# Minibinder mutations against a TACK group aspartyl protease

Target, an aspartyl protease from the TACK group: MLEPLIRENDMGKTMITIKLYGPSGTAELESLVDTGVTFTKISRSLASKIGLKPKRNILTQVATGEFVSRSAGTLEGELEGVKDLIPVVIGEDHEPAVIGYTTLEILGFKVNPITEKLESTHAVEY

Starting minibinder: SPIKVYLVEESELQEVLREILRELGVDEEFEVTDDIAFRVGGREIIVWRLSDDRYVIVVNEAEAQ

Predicted starting complex, target first:
Amino acid sequence: MLEPLIRENDMGKTMITIKLYGPSGTAELESLVDTGVTFTKISRSLASKIGLKPKRNILTQVATGEFVSRSAGTLEGELEGVKDLIPVVIGEDHEPAVIGYTTLEILGFKVNPITEKLESTHAVEY
Amino acid sequence: SPIKVYLVEESELQEVLREILRELGVDEEFEVTDDIAFRVGGREIIVWRLSDDRYVIVVNEAEAQ
Repeated sequence: MLEPLIRENDMGKTMITIKLYGPSGTAELESLVDTGVTFTKISRSLASKIGLKPKRNILTQVATGEFVSRSAGTLEGELEGVKDLIPVVIGEDHEPAVIGYTTLEILGFKVNPITEKLESTHAVEY
Repeated sequence: SPIKVYLVEESELQEVLREILRELGVDEEFEVTDDIAFRVGGREIIVWRLSDDRYVIVVNEAEAQ
């Protein structure tokens, strides 16, 4: 049975699965979608596995108000047949992965401003 | 939270950025020569180079509090 690429978890939070294409391999990432998060965050171990080469460091503000420098790069992501380059940041292995708003916009998804739920701008034909 | 994302080609980058700054009420001009992140008027603007000729601009319109 094919798993749904976009679903809700037990707490009603939106989960999606995206495929990531790196220089050294590919991976599937199921993660929460958080519209308050700018960039998709992947773990250091996942980044190493697929060979992501960070191009820059970027300051991000965490919930405590502190600024944290994170390694950042670009790789291809794919959701429901749409593949494009997406920006990612690298987090520590103990931090949850999250799919950020920029990835959604690039891959053709939008957040409903009333419900705050994901809506695809694409129709999938079989 | 209104995060706005603009997908732009290199030839449009400075014009789009200027328009974004004008909409935020910012009268300053910023030179963009590499990938940058900066704050203006309490808002974060990130210019991210996706490829040789494609950029994404991210504007977080919510003020940090």

All structures and binding outcomes described here came from computer models, and none was measured.

## Around target Arg56 and the target helix

The first variant combined I36Y and R49E, and the modelled interface improved greatly. On the binder's second strand, Ile36 had made no lasting contact, whereas Tyr36 lay against target Arg56. On the third strand, Arg49 had grazed target Arg56 and Thr74, while Glu49 grazed only Thr74. Removing a positive charge near an arginine may have helped, though the two effects could not be separated. Both mutations were carried forward.

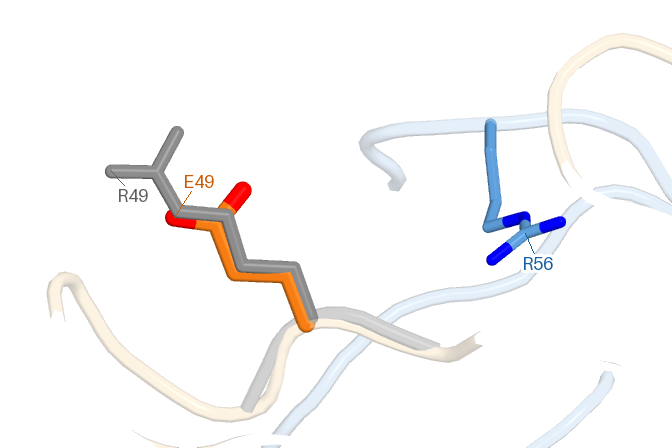
R49E beside target Arg56, with the old side chain in gray, the new one in orange and the target in blue. The close-ups each come from a single predicted structure, whose polar contacts are dashed; the text goes by what most predictions agree on, which may be fewer bonds.

V5P with N60D was predicted to impair binding and was dropped. On the binder's first strand, Pro5 kept the valine's contacts with target helix residues Tyr101, Thr102 and Glu105, but proline lacks a backbone NH and often distorts strands. Binder Asp60 lost the hydrogen bond from Asn60 to target Thr38, and binder Ile3 left target Tyr101.

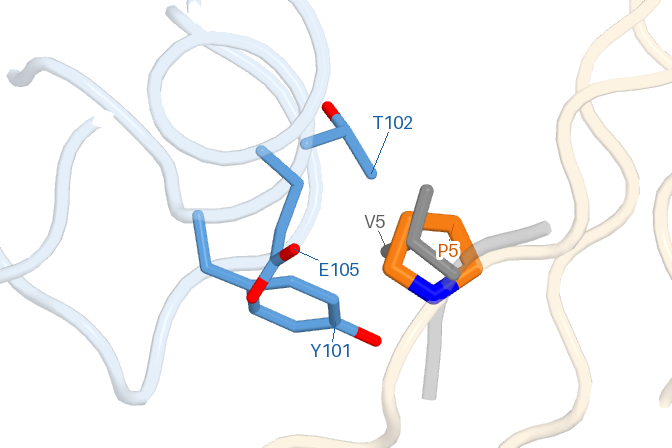
V5P with target Tyr101, Thr102 and Glu105.

## The binder's third strand

With W48M and S51W, the variant came out far behind in the prediction, and the complex could not be modelled reliably. Binder Trp48 had touched target Phe39, Arg56, Ile58, Ala72, Gly73 and Pro87 and hydrogen-bonded to Thr74, while binder Ser51 had only brushed target Leu85. Losing the broad indole ring was the likelier cause, although the added bulk at 51 could have contributed.

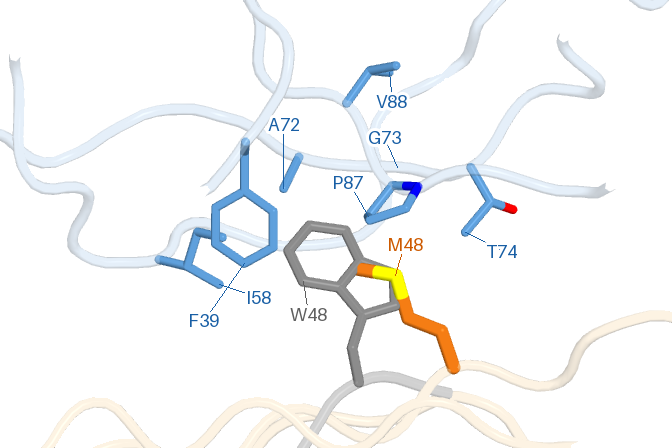
W48M among target Phe39, Ile58, Ala72, Gly73, Thr74, Pro87 and Val88.

Q14N and S51D together were expected to reduce affinity, so neither was kept. Binder helix position 14 made no lasting contact in either form. Binder Asp51 sat closer against target Leu85, a poor partner for a charge. Binder Ile3 and Ile46 also lost target Tyr101 and Ile58, respectively, for no evident reason.

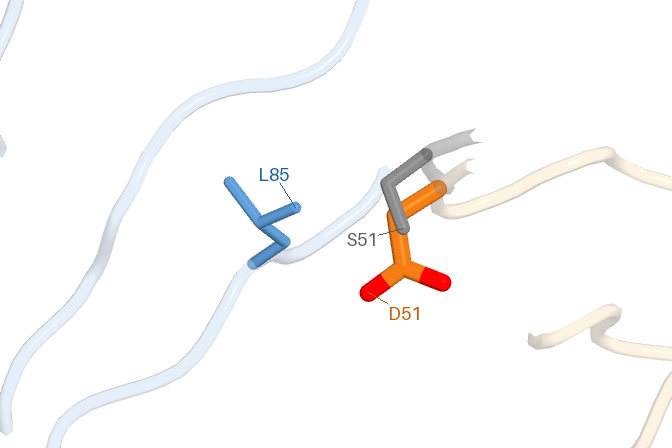
S51D next to target Leu85.

## Near target Ile106 and Leu59

The modelled interface improved with L7K, R39F and E63L, giving a new best design so far. Binder Lys7 rested on target Ile106 as leucine had, presumably through its hydrocarbon stem. Binder position 39 stayed clear of the target. In the binder's tail, Leu63 formed a backbone hydrogen bond to target Gln61, which Glu63 had only skimmed. No single mutation could be credited.

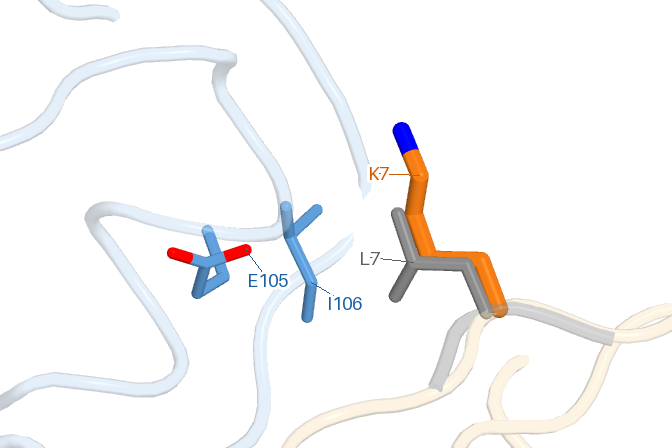
L7K with target Glu105 and Ile106.

A variant carrying K7L, D35N and V58I fell behind in the prediction. Binder Leu7 still met target Ile106, and binder Ile58 kept the valine's contacts with target Phe39 and Thr102. In a binder loop, neutral Asn35 stayed against target Arg56 but could not keep the aspartate's salt bridge, a plausible cost. Binder Val56 also lost target Ile106.

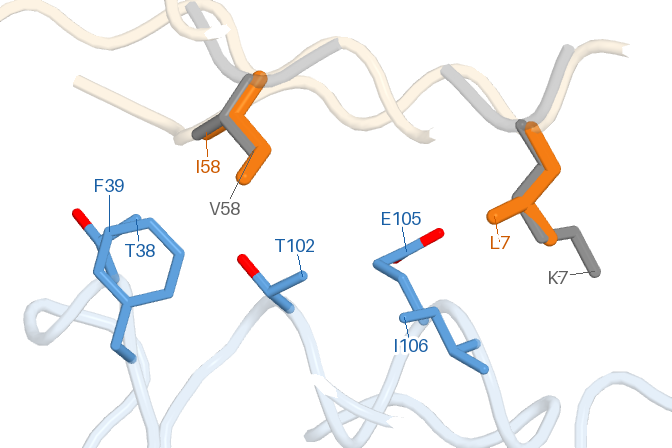
V58I and K7L with target Thr38, Phe39, Thr102, Glu105 and Ile106.

A37Q with V56L was expected to enhance affinity, and both were adopted. Binder Ala37 had just reached target Arg56; the longer Gln37 lay along target Ile58 and Leu59 and hydrogen-bonded to the Leu59 backbone. On the binder's fourth strand, Leu56 added target Pro87 to the existing Ile106 contact. Greater reach apparently outweighed contacts lost by binder Val5, Leu50 and Val58.

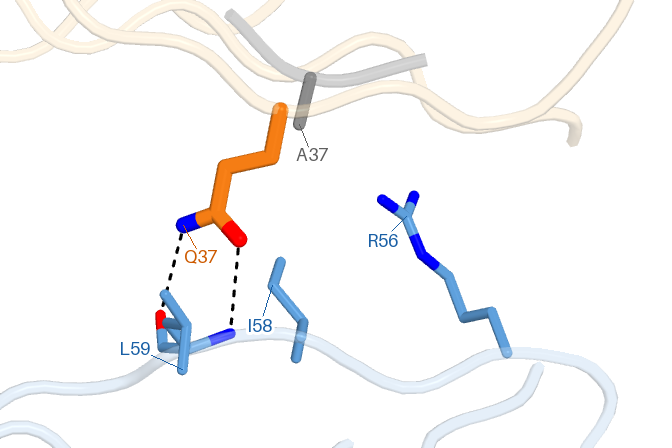
A37Q with target Arg56, Ile58 and Leu59.

## The hydrophobic face of the binder's sheet

Combining V5A, L50K and N60G was predicted to impair binding severely, and the binder shifted on the target. Binder Ala5 lost target Tyr101 and scarcely reached Glu105, while binder Gly60 grazed Tyr101 instead of Thr38. Binder Lys50 traded the leucine's contact with target Ile106 for a salt bridge to Asp84. That charge pair seemingly could not compensate for the lost hydrophobic contacts.

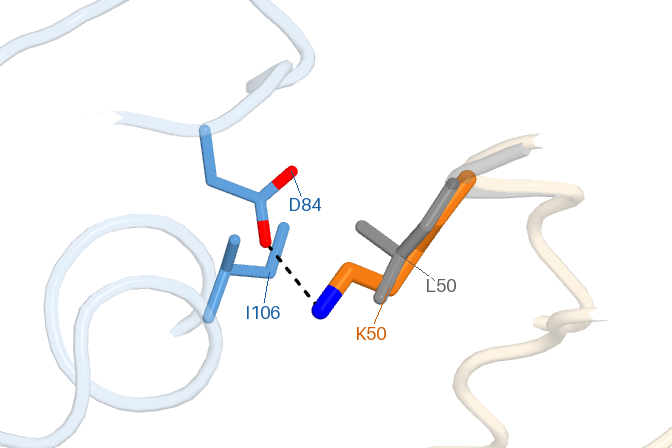
L50K with target Asp84 and Ile106, the old binder laid onto the new pose.

I3V, W48G and L56S made the modelled interface deteriorate sharply, leaving no trustworthy placement of the binder. Binder Ile3 had touched target Gly36, Thr38 and Tyr101, binder Leu56 had covered Pro87 and Ile106, and binder Trp48 had spanned the surface from Phe39 to Pro87. Shrinking all three probably removed too much buried nonpolar surface.

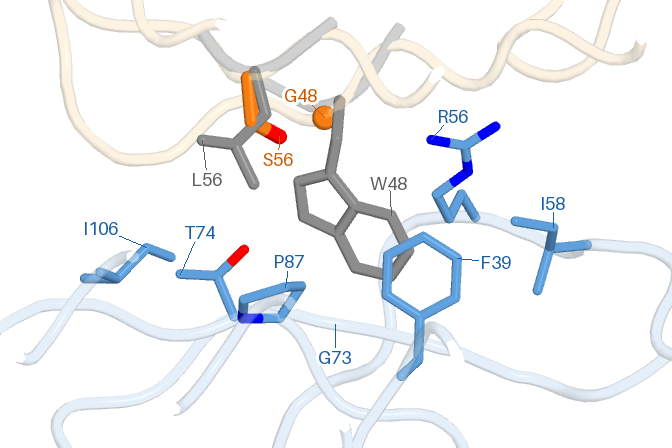
W48G and L56S laid onto the earlier design's pose, with target Phe39, Arg56, Ile58, Thr74, Pro87 and Ile106.

E49D with L63R left predicted affinity essentially unchanged and was not adopted. Binder Asp49, still acidic, replaced a faint contact with target Thr74 by a backbone hydrogen bond to Lys55. Binder Leu63 had by now settled against target Phe67, whereas Arg63 only skimmed Phe67 and Gln61. The changes may have been minor or may have cancelled.

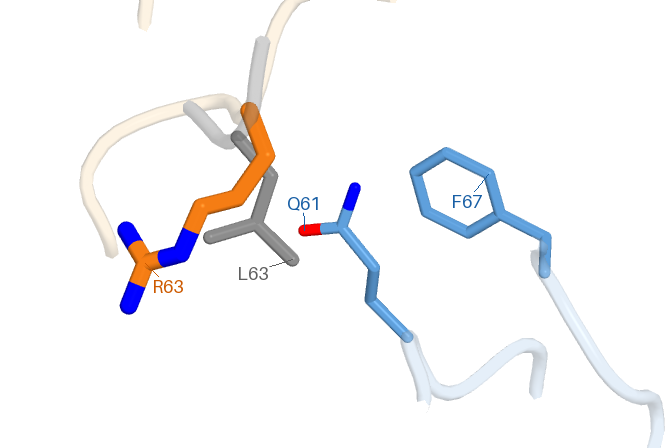
L63R near target Gln61 and Phe67.

The variant with I46K, S51T and L56Y came out far behind in the prediction. Binder Lys46 still touched target Phe39 and Ile58, but brought a charge to that nonpolar patch. Binder Thr51, like serine, hardly met target Leu85. Binder Tyr56 kept target Pro87 and Ile106 and added a hydrogen bond to the Leu85 backbone. Either the charge or the larger ring may have disturbed the fit, as binder Val47 lost its backbone hydrogen bond to target Arg56.

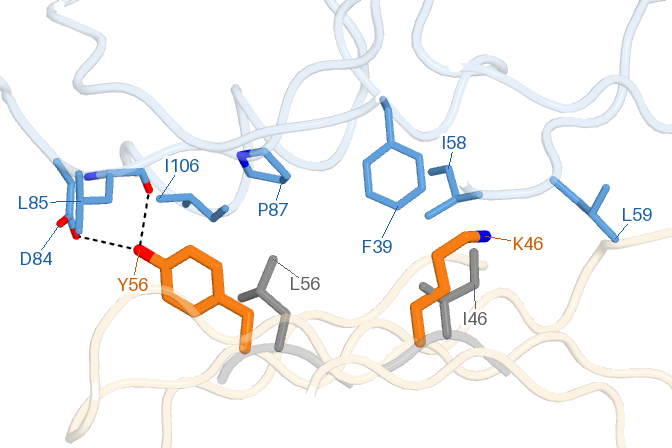
L56Y and I46K with target Phe39, Ile58, Leu85, Pro87 and Ile106.

Y36D and V47Q made no appreciable difference to the modelled interface, and the best design so far stood. Binder Tyr36 by this stage only grazed target Arg56, as did Asp36, so the ring seemed dispensable. Binder Gln47 retained the hydrogen bond to Arg56, a backbone interaction that many side chains can support.

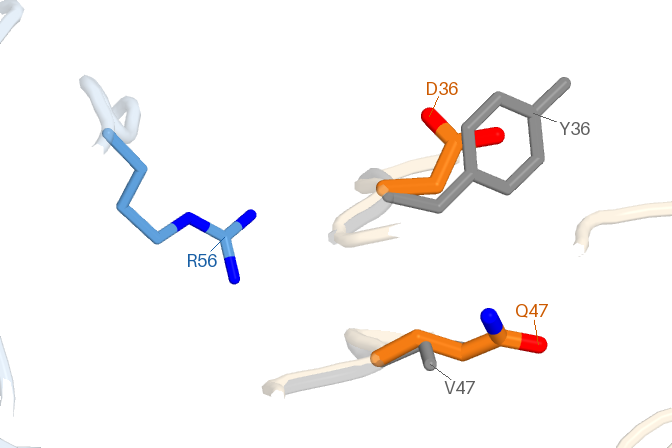
V47Q and Y36D beside target Arg56.

E44I with W48V was expected to reduce affinity. Binder Ile44 gained target Phe67, where glutamate had only brushed Leu59. Binder Val48, however, kept just target Phe39 from the tryptophan's broad footprint and could not hydrogen-bond to Thr74. Every variant lacking Trp48 had now fallen behind, suggesting that smaller side chains could not fill its site.

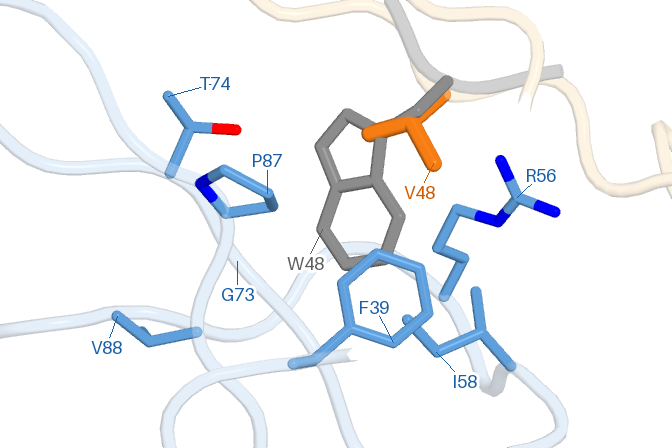
W48V with target Phe39, Arg56, Ile58, Thr74 and Pro87.

The modelled interface also deteriorated with L50M and R54N. Binder Met50 left target Ile106 for Thr74, Leu85 and Ile86. Binder Asn54 lost the arginine's salt bridge to target Asp84 and made no lasting contact. Binder Lys7 took up Asp84 instead, but binder Val47 lost its backbone bond to target Arg56. The original arrangement apparently fitted better.

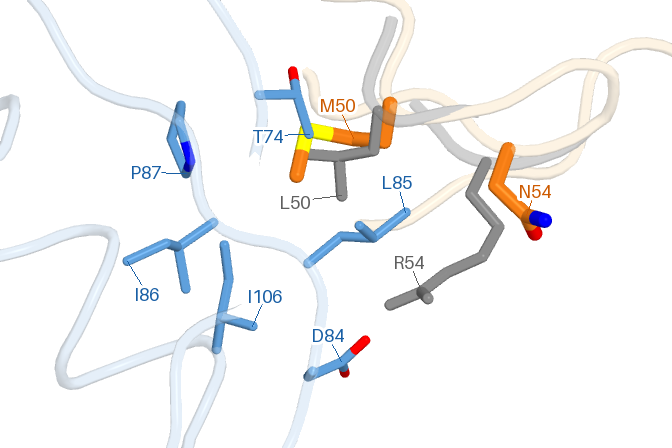
L50M and R54N with target Thr74, Asp84, Leu85, Ile86 and Ile106.

## The target strand from Arg56 to Gln61

K7L, Y36F and Q37A together were predicted to impair binding heavily. Binder Leu7 sat more firmly on target Ile106 than lysine had, and binder Phe36 lost only a marginal contact with target Arg56. Binder Ala37 gave up target Ile58, Leu59 and the hydrogen bond to the Leu59 backbone. That looked like the main loss, consistent with the earlier gain when Gln37 arrived.

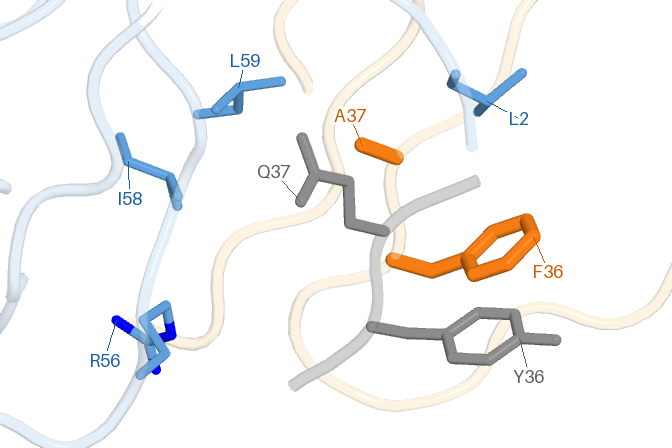
Q37A and Y36F with target Arg56, Ile58 and Leu59.

With F38I, V47I and A62L, the variant came out ahead in the prediction and became the best design so far. Binder position 38 remained off the target, and Ile47 kept the backbone bond to target Arg56. In the binder's tail, Leu62 reached target Gln61 and Phe67, where alanine had made no lasting contact, plausibly burying more nonpolar surface. Binder Phe39 gained target Leu59, and binder Lys7 and Leu63 gained hydrogen bonds to target Glu105 and Gln61, respectively.

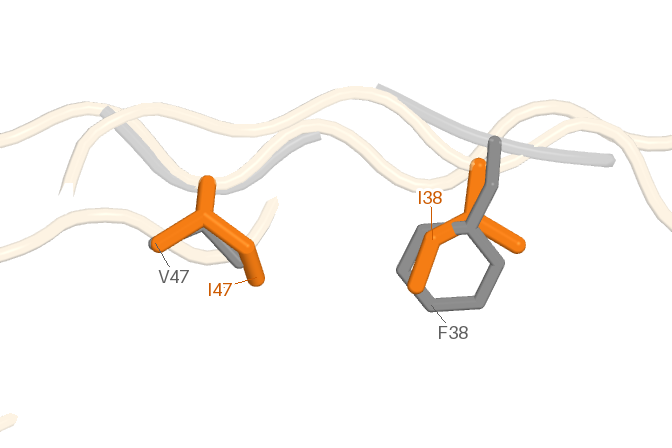
V47I and F38I, with no target residue close enough to be drawn.

Q37M, E44Q and L63W were expected to reduce affinity. Binder Met37 kept target Ile58 and Leu59 but lost the hydrogen bond to the Leu59 backbone, which binder Gln44 now made. Binder Trp63 retained target Gln61, exchanged Ala63 for Gly65 and hydrogen-bonded to the Val62 backbone. Meanwhile, binder Asp35 and Trp48 both lost target Arg56, which may have outweighed those gains.

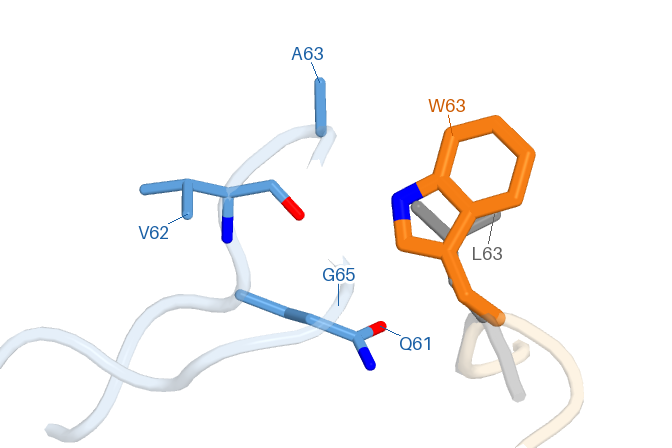
L63W with target Gln61, Val62, Ala63 and Gly65.

## The binder's first strand and loops

V5Q with D35Q made the modelled interface deteriorate. Binder Gln5 hydrogen-bonded to target Glu105 and touched Thr102 but left Tyr101, while neighbouring Ile3 lost target Gly36 and Thr38. Binder Gln35 lost target Arg56 altogether, salt bridge included. As with D35N, removing that charge probably hurt, despite new hydrogen bonds elsewhere.

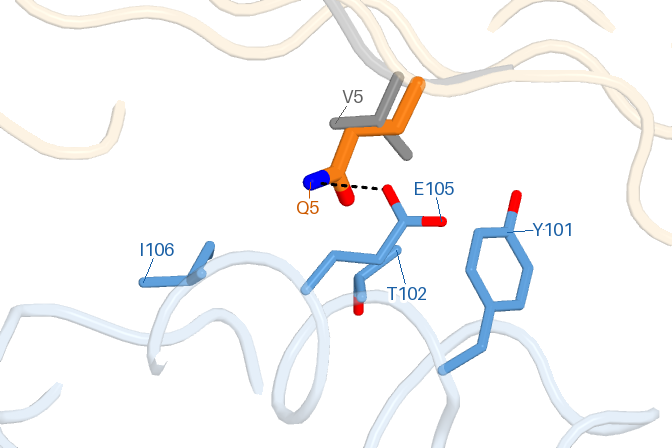
V5Q with target Tyr101, Thr102, Glu105 and Ile106.

L50N with L63W was predicted to weaken binding greatly. Binder Trp63 reproduced the leucine's contacts with target Gln61 and Ala63. Binder Asn50 gave up target Ile106 for a hydrogen bond to the Leu85 backbone, and binder Tyr36 and Gln65 lost hydrogen bonds to the target. Every replacement of Leu50 had left Ile106, making this the likelier cause, though Trp63 could not be cleared.

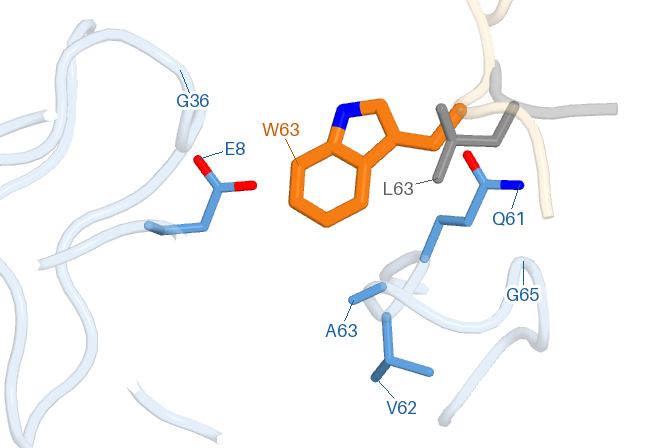
L63W with target Gln61, Val62, Ala63 and Gly65.

## What the target wants

The best design overall was the variant that added F38I, V47I and A62L to I36Y, R49E, L7K, R39F, E63L, A37Q and V56L. It came out far ahead of the start in the prediction, with a confidently modelled interface.

Its sequence: SPIKVYKVEESELQEVLREILRELGVDEEFEVTDDYQIFVGGREIIIWELSDDRYLIVVNELLAQ

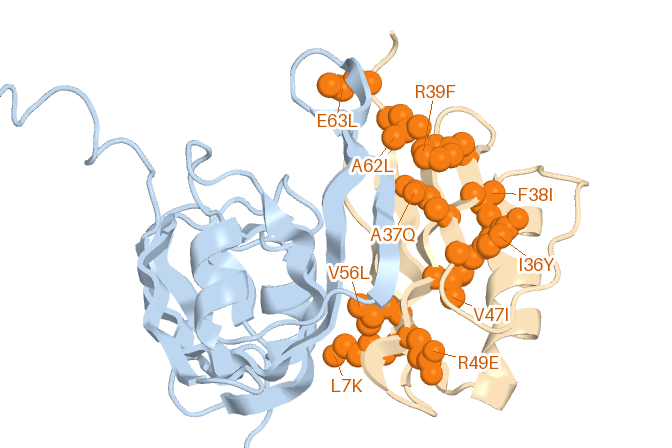
The final complex, with the target in pale blue, the binder in pale orange and side chains that differ from the start as orange spheres.

Since mutations always came in groups, these preferences are inferences. The predictions favored a hydrophobic core centred on binder Trp48, whose ring spanned target Phe39, Ile58 and Pro87 and hydrogen-bonded to Thr74. Around it they favored medium aliphatic binder residues: Ile46 on target Phe39 and Ile58, Leu50 and Leu56 on target Ile106, and Ile3 and Val5 on target Tyr101.

At the rim, they favored binder Asp35 paired with target Arg56, binder Arg54 paired with target Asp84, and binder Gln37 reaching the target Leu59 backbone. Lysine at binder position 7 and leucines at 62 and 63, the latter two near target Gln61, also accompanied predicted gains. Binder positions 36 and 47, which met target Arg56 through their backbones, appeared more tolerant.

The predictions argued against shrinking binder Trp48 or Gln37, neutralizing binder Asp35, or putting polar or charged side chains at binder positions 5, 46, 50 and 56. Variants that gained a hydrogen bond or salt bridge at the expense of those hydrophobic contacts consistently came out behind in the models.